# Design review of a nanobody against an Abyssibacter DUF4402 protein

The site on this DUF4402 domain-containing protein from Abyssibacter posed a mixed chemical problem. Its strands carried hydrophobic side chains among serines, threonines and asparagines, with acidic residues nearby. A binder had to cover the nonpolar surface while offering hydrogen bonds to the polar groups that it cut off from water.

Target sequence: MSVLGLSATGAFAASQGNPGDTSSGSTTVTASVPPLIRIFNLADINLGTYNPSDNDNSNEGLSGSTDVCVLMNNSTTYNVIVSSNTAAFQLDSATASDSIAFTAEFNGSPLTYNTALAGNTPDSASSLAVSNCDSGDADELVITIDETVLEDALAANDYTATLTLLVAED

Starting binder, a nanobody (VHH) of 116 residues: EVKLVESGGGLVQPGGSLRLSCAASGSTDRSYIMGWYRQTPGKQRDLVADILIGDITNYGDSVKGRFTISRDNTKNTVYLQMNSLKPEDTAVYYCYGVFGKLKQYWGQGTQVTVSS

This is the structural model for those sequences.
Amino acid sequence: MSVLGLSATGAFAASQGNPGDTSSGSTTVTASVPPLIRIFNLADINLGTYNPSDNDNSNEGLSGSTDVCVLMNNSTTYNVIVSSNTAAFQLDSATASDSIAFTAEFNGSPLTYNTALAGNTPDSASSLAVSNCDSGDADELVITIDETVLEDALAANDYTATLTLLVAED
Amino acid sequence: EVKLVESGGGLVQPGGSLRLSCAASGSTDRSYIMGWYRQTPGKQRDLVADILIGDITNYGDSVKGRFTISRDNTKNTVYLQMNSLKPEDTAVYYCYGVFGKLKQYWGQGTQVTVSS
Repeated sequence: MSVLGLSATGAFAASQGNPGDTSSGSTTVTASVPPLIRIFNLADINLGTYNPSDNDNSNEGLSGSTDVCVLMNNSTTYNVIVSSNTAAFQLDSATASDSIAFTAEFNGSPLTYNTALAGNTPDSASSLAVSNCDSGDADELVITIDETVLEDALAANDYTATLTLLVAED
Repeated sequence: EVKLVESGGGLVQPGGSLRLSCAASGSTDRSYIMGWYRQTPGKQRDLVADILIGDITNYGDSVKGRFTISRDNTKNTVYLQMNSLKPEDTAVYYCYGVFGKLKQYWGQGTQVTVSS
């Protein structure tokens, strides 16, 4: 039913005053802020050198971590996916033509390659523009290579991977 | 929801080529990842190739130099050009995508068989 440009005439939010001792009108001002998410505070992870001659039965392989800050301008949870330029959780060496597998955890939860980990709580900060998370509140990405993987690896000094972390609100 | 539909699989001789397509339809918010996994019987799915937002491409070691992933942004379609095919490439190829709030979707799979 076209109650006849009702949508056009009824679209005004403002109100208009009538003549009188006083007259009042109103206007509505609107703005919008989209949901925003930011990941930062990452550092490169150097796992160091495997040393089998340190052989006291207690060698655990290699492990390293980086803090990760994830801030949001709302109060929901977020998903994280981790991908690698090696197309798997592995470090590749061009000189040895070999790969060594690693495992990854985010805040103590195991990650699966290219698979969303849901339900993560954003870190605390006063704005998205800060340089760090609140102390003691940062998320953590942990990379671990089991000793048995290292025992089978070919010698090289160029095992590497570049990980991409993608985050989005739930 | 998003639906992923694969096409282009089939039987091919060693050294041959195939081109797989995967079209995304439905409520396709921004695409974060699209790509291909493959699975042989009794094994887990392995990543073949994917293309991330920003056109970052990743390839499994066994396909580097032989396979090329590409995307047509106007059609929400990802392609996998498979050249120099080997019997080891025989598998079911699954389209994979991550959309919206990083939700994951899978196609039904298409069989690729490399045999003389």

All structures and binding effects described here were predicted by computation, and none was measured in a laboratory. Residues are numbered sequentially along each chain, without an antibody numbering scheme.

In the starting model, the binder's CDR3 laid Val98 and Leu102 against the strands around target Ile81, and Ile33 of CDR1 met target Leu166. CDR2 reached target Asn85, Asn114 and Thr164, while framework Leu47 rested on target Ala87 and Tyr113. Each round was built on and compared with the reference, meaning the best design up to that point.

Round 1. The mutant carried Ile33 to Gly in CDR1, and its predicted target binding was diminished. Ile33 had rested against target Leu166, and the glycine variant could not be placed reliably on the target. Glycine removes the hydrophobic side chain and loosens the backbone, either of which could have contributed. The starting design remained the reference.

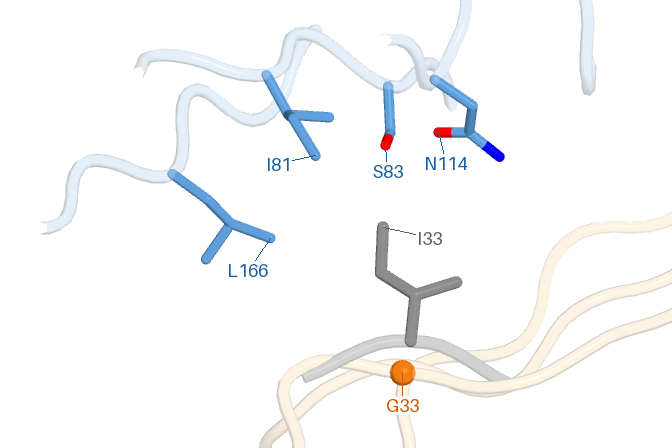
Ile33 to Gly, overlaid on the earlier pose, with the old side chain in gray, the new residue in orange and target Ile81, Ser83, Asn114 and Leu166 in blue. The close-ups each come from a single predicted structure, whose polar contacts are dashed; the text follows the consensus of the predictions, so the two can differ.

Round 2. When the binder took on Asp50 to Gln in CDR2, its predicted engagement with the target was greatly enhanced. Aspartate had hydrogen bonded to target Asn114. Glutamine kept that partner and also reached Ser83, Tyr113 and the backbone of Ser84. Its longer, neutral side chain can both donate and accept hydrogen bonds, which probably suited this uncharged polar patch. Elsewhere, binder Tyr37 gained a hydrogen bond to target Asn114, binder Asn58 bonded to the backbone of target Thr86, and binder Leu52 settled against target Ser83, while binder Lys101 lost contact with target Asp170. This variant became the reference.

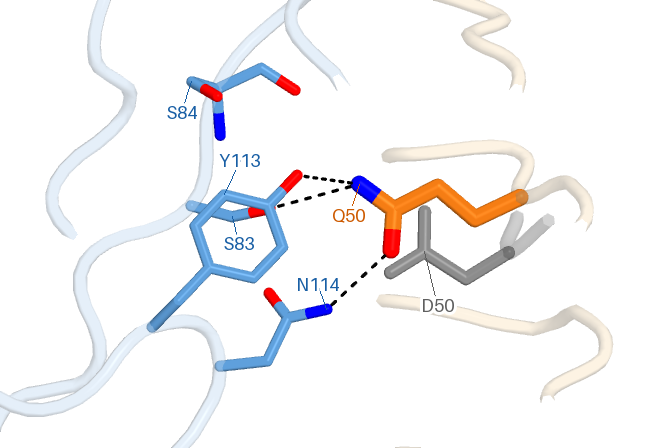
Asp50 to Gln, with target Ser83, Ser84, Tyr113 and Asn114.

Round 3. The Leu102 to Asp variant was predicted to lose much of its affinity. In the reference, this CDR3 leucine lay against target Asn79, Leu166, Val167 and Ala168. No dependable binding arrangement emerged with aspartate, probably because a short, charged side chain was a poor match for a largely nonpolar stretch of strand. The swap was dropped.

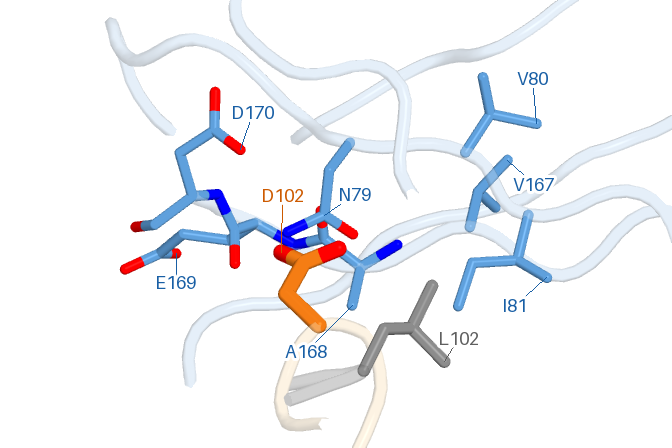
Leu102 to Asp, overlaid on the earlier pose near target Asn79, Ile81, Val167 and Ala168.

Round 4. The predicted consequence of Leu52 to Pro with Ile53 to Phe, both in CDR2, was greatly weakened binding. Leucine had rested on target Ser83, which proline only grazed. At position 53, isoleucine had just brushed target Leu166, whereas phenylalanine lay against Ser83, Thr164 and Leu166. Binder Ile33 meanwhile lost its own contact with Leu166. Proline may have distorted the loop, or the ring may have displaced Ile33, but the pair did not separate these possibilities. Neither swap was kept.

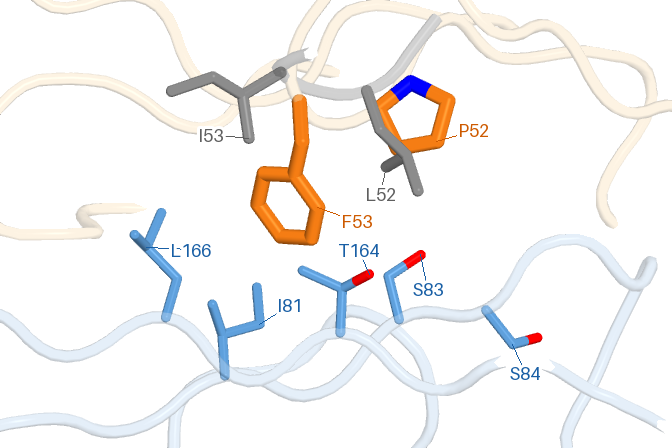
Leu52 to Pro and Ile53 to Phe, with target Ser83, Thr164 and Leu166.

Round 5. Tyr32 to Lys in CDR1, together with Leu52 to Trp in CDR2, was expected to weaken the complex severely. Tyr32 had leaned on target Leu166 and Leu52 on target Ser83, and the variant's position on the target was uncertain. A charge beside Leu166 and a bulky indole beside Ser83 were both plausible causes. The reference stood.

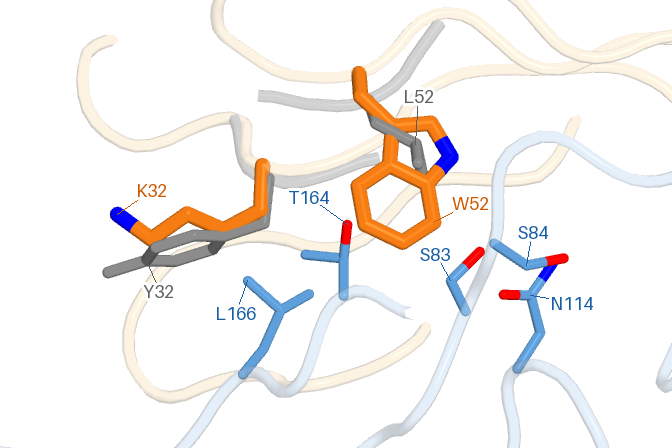
Tyr32 to Lys and Leu52 to Trp, overlaid on the earlier pose near target Ser83, Thr164 and Leu166.

Round 6. When Asn58 to His was put into CDR2, modelled affinity fell sharply. Asparagine had hydrogen bonded to target Tyr113 and the backbones of Ser84 and Thr86 while touching Asn85. Histidine kept the Ser84 bond and sat against Ser84 and Asn85, but gave up the bonds to Thr86 and Tyr113. Target Tyr113 also lost contact with binder Leu47, and target Asn114 lost a hydrogen bond with binder Tyr37 while gaining one with Tyr96. Binder Leu52 shifted from target Ser83 to Thr164. The ring apparently fitted this polar network less well than the small amide, and Asn58 was retained.

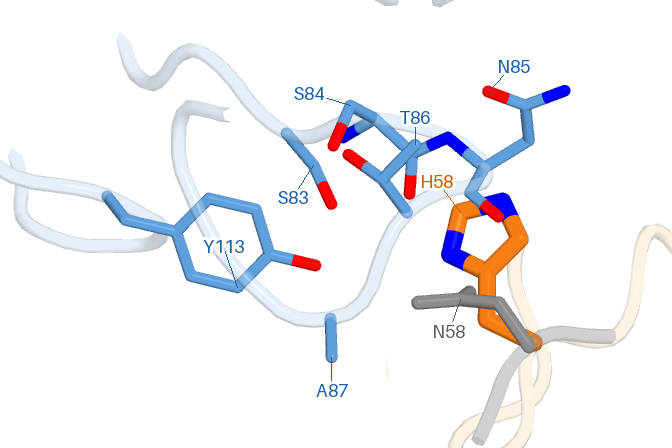
Asn58 to His, with target Ser84, Asn85, Thr86 and Tyr113.

Round 7. The mutant combined Asn58 to Gln in CDR2 with Lys101 to Ala in CDR3, and its computed target binding was greatly diminished. Gln58 still bonded to target Tyr113 and the Ser84 backbone, and it reached Ser83, but the Thr86 backbone bond was gone. Binder Leu47 and Gln50 lost their contacts with target Tyr113, as did binder Leu52 with target Ser83. Ala101 kept the backbone hydrogen bond to target Asn79 and touched Asp170, giving up lysine's salt bridge to Glu169. The longer amide may have unsettled its neighbours, although this round alone could not assign the loss. Both swaps were set aside.

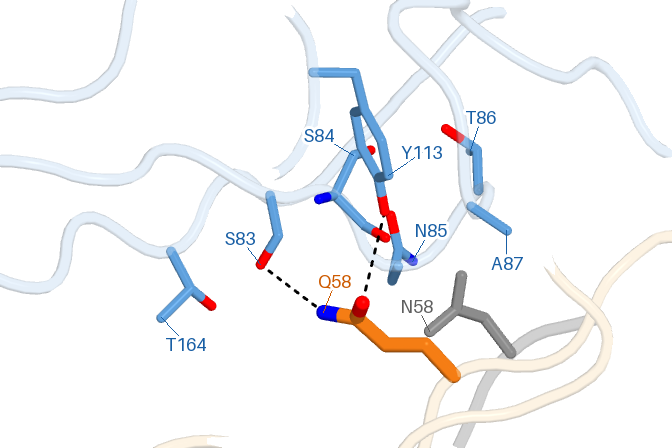
Asn58 to Gln, with target Ser83, Ser84, Asn85, Thr86 and Tyr113.

Round 8. When the binder took on Tyr96 to Asn in CDR3, its predicted engagement was badly impaired. Tyrosine had lain against target Asn114 and hydrogen bonded to its backbone. The variant gave no trustworthy model of the complex, but asparagine was probably too short to replace both the ring and the hydroxyl at its tip. Tyr96 stayed.

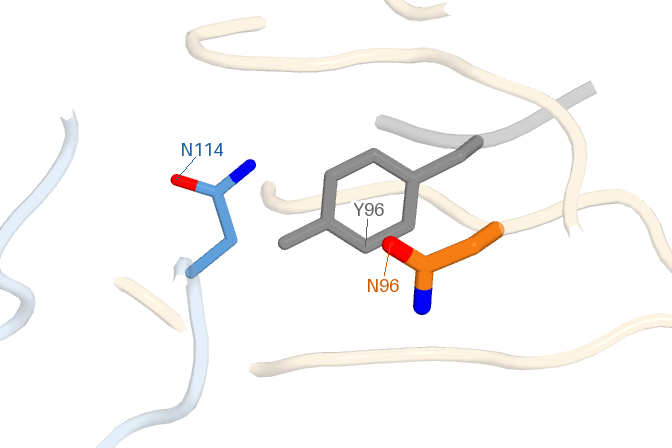
Tyr96 to Asn, with target Asn114.

Round 9. The variant with Lys101 to Ala and Gln104 to Met, both in CDR3, was predicted to gain affinity. Ala101 again kept the backbone bond to target Asn79 and exchanged the Glu169 salt bridge for contact with Asp170. Gln104 had bonded to the backbone of target Asn114 and touched Thr115, whereas methionine lay against Asn114. Binder Leu102 gained contact with target Val80, and binder Leu52 left target Ser83. CDR3 may have seated more snugly, though neither swap could be credited alone. The salt bridge appeared dispensable here, which made Gln58 the likelier cause of the loss in round 7. Both swaps entered the new reference.

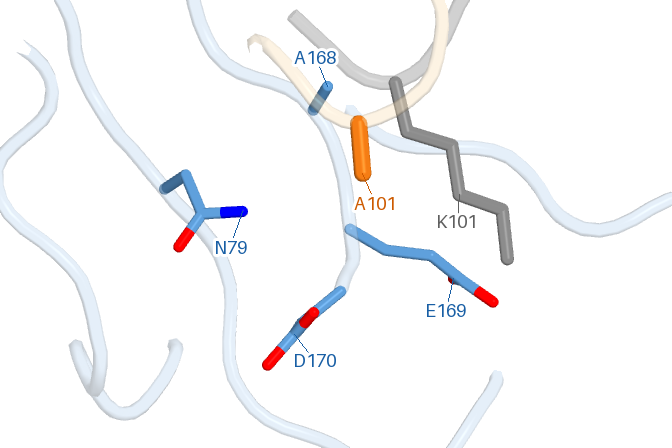
Lys101 to Ala, with target Asn79, Ala168, Glu169 and Asp170.

Round 10. The computed consequence of Gln50 to Arg with Leu52 to Gln in CDR2 was much weaker binding. In the reference, Gln50 bonded to target Ser83, Tyr113 and Asn114, and Leu52 rested on target Thr164. The variant's contacts could not be established. Arginine may have been too long or too highly charged for the polar patch, and glutamine may have replaced leucine's nonpolar contact poorly. The reference was unchanged.

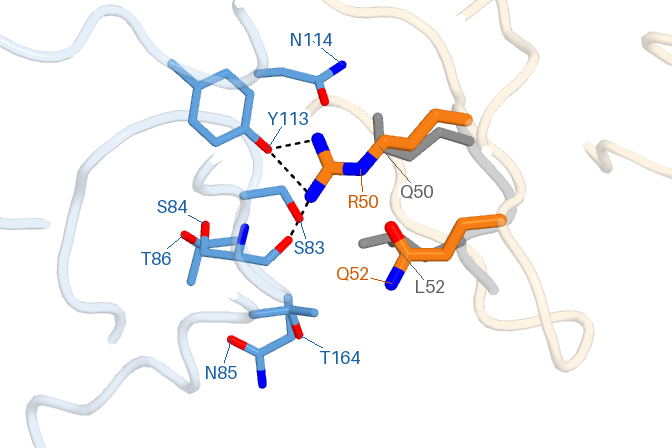
Gln50 to Arg and Leu52 to Gln, with target Ser83, Tyr113, Asn114 and Thr164.

Round 11. Leu52 to Tyr in CDR2, paired with Leu102 to Val in CDR3, was expected to weaken the complex greatly. Leu52 had touched target Thr164, while Leu102 had nestled among target Asn79, Val80, Ile81, Leu166, Val167 and Ala168. The variant found no convincing placement. Valine, though hydrophobic, may have been too short to fill that space, or tyrosine may have crowded CDR2. Both leucines were retained.

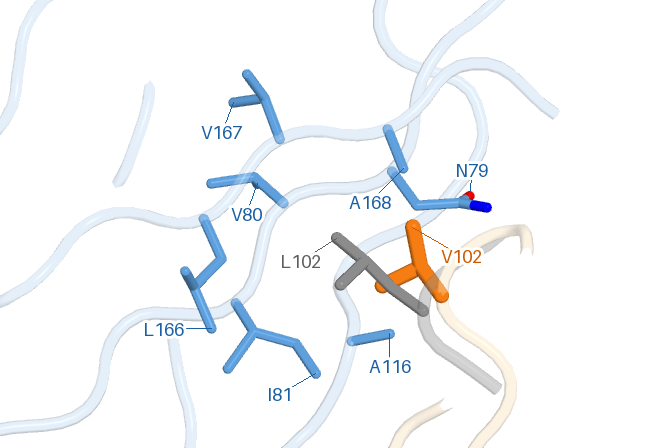
Leu102 to Val, overlaid on the earlier pose near target Asn79, Val80, Ile81, Leu166, Val167 and Ala168.

Round 12. When Gln50 to Asp was put into CDR2, restoring the starting residue, predicted affinity fell steeply. Aspartate held on to target Asn114 but lost Ser83 and Tyr113. Binder Tyr37 lost its bond to target Asn114, and binder Asn58 lost its bonds to target Thr86 and Tyr113 while picking up contact with Ala87. This mirrored round 2 in a different CDR3 background and suggested that Gln50 also supported its neighbours' hydrogen bonds. Glutamine was kept.

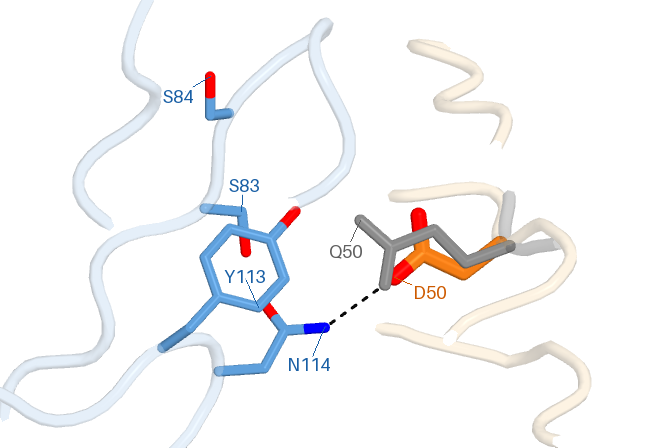
Gln50 to Asp, with target Ser83, Ser84, Tyr113 and Asn114.

Round 13. The mutant carried Leu52 to Val in CDR2 and Ala101 to Val in CDR3, and its modelled target binding was greatly diminished. Leu52 had met target Thr164, and Ala101 had touched target Asp170 while bonding through its backbone to Asn79. The new complex was too uncertain for its contacts to explain the result. Valine branches close to the backbone, which could have been awkward at either position. Neither swap was carried forward.

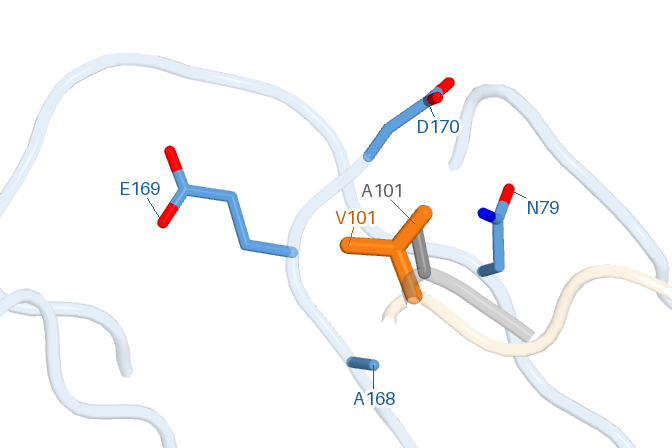
Ala101 to Val, with target Asn79, Ala168, Glu169 and Asp170.

Round 14. When the binder took on Val98 to Pro and Leu102 to Tyr in CDR3, its predicted engagement was severely impaired. Val98 had rested on target Ile81, and Leu102 had spanned the strands bearing Ile81 and Val167. No reliable bound structure emerged. Proline may have bent the loop, or tyrosine may have been too large and polar for leucine's place. The reference stood.

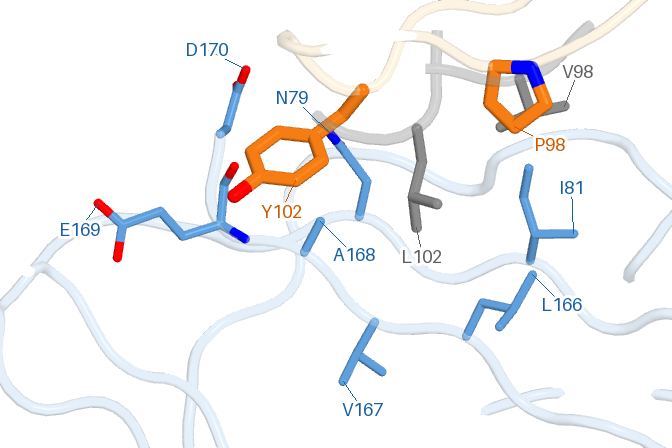
Val98 to Pro and Leu102 to Tyr, overlaid on the earlier pose near target Asn79, Ile81, Leu166 and Val167.

Round 15. The variant with Ile33 to His in CDR1 and Leu102 to Phe in CDR3 was predicted to lose a great deal of affinity. Both original side chains had touched target Leu166, with Leu102 also covering the strand residues around it. How the variant would sit was unresolved. Flat rings may have fitted this surface less well than branched aliphatic chains, but the loss could not be traced to either swap. Both were dropped.

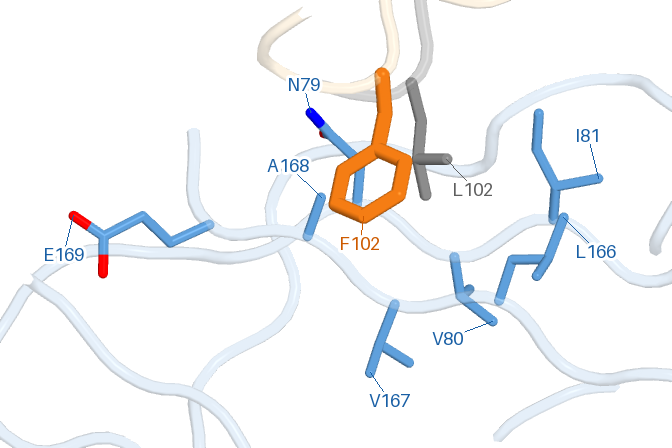
Leu102 to Phe, overlaid on the earlier pose near target Val80, Ile81, Leu166, Val167 and Ala168.

The best design overall came from round 9 and carried Asp50 to Gln, Lys101 to Ala and Gln104 to Met. It was predicted to bind far better than the starting nanobody, and its interface was modelled with confidence.

Final sequence: EVKLVESGGGLVQPGGSLRLSCAASGSTDRSYIMGWYRQTPGKQRDLVAQILIGDITNYGDSVKGRFTISRDNTKNTVYLQMNSLKPEDTAVYYCYGVFGALKMYWGQGTQVTVSS

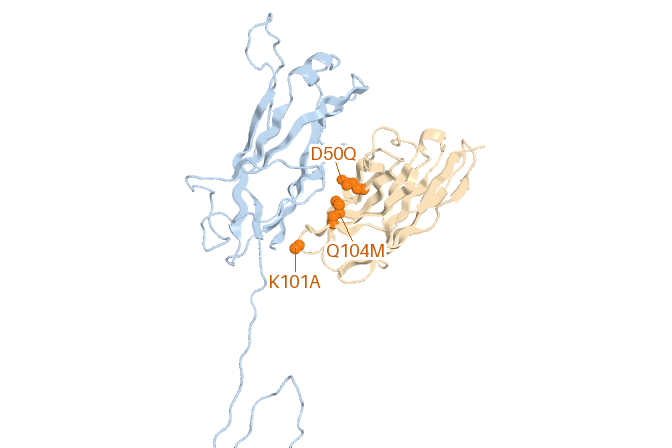
The whole final complex, with the target in pale blue, the binder in pale orange and the side chains that differ from the start as orange spheres.

At the polar patch around target Ser83, Tyr113 and Asn114, the predictions favored neutral hydrogen bonding groups of suitable length. The clearest case was glutamine at binder position 50, which beat aspartate in both directions. They also favored the compact asparagine at 58, along the backbone of target Ser84 and Thr86, and tyrosine at 96, which joined framework Tyr37 in bonding to target Asn114.

Over the strands around target Ile81 and Leu166, the predictions favored aliphatic cover from binder Leu102 and Ile33. Leu52 and Val98 also supplied it, but were only ever changed in pairs. Alanine at 101 and methionine at 104 were favored together, with the backbone bond to target Asn79 intact and no salt bridge to Glu169.

Single swaps argued against aspartate at binder position 50 or 102, glycine at 33, histidine at 58 and asparagine at 96. Paired swaps cautioned, less directly, against arginine at 50, glutamine at 58, proline at 52 or 98, and valine or aromatic rings in place of Leu52 or Leu102. Overall, the predictions favored a binder that met the polar patch with closely fitted amides and tyrosines, and the strands with medium-sized aliphatic side chains.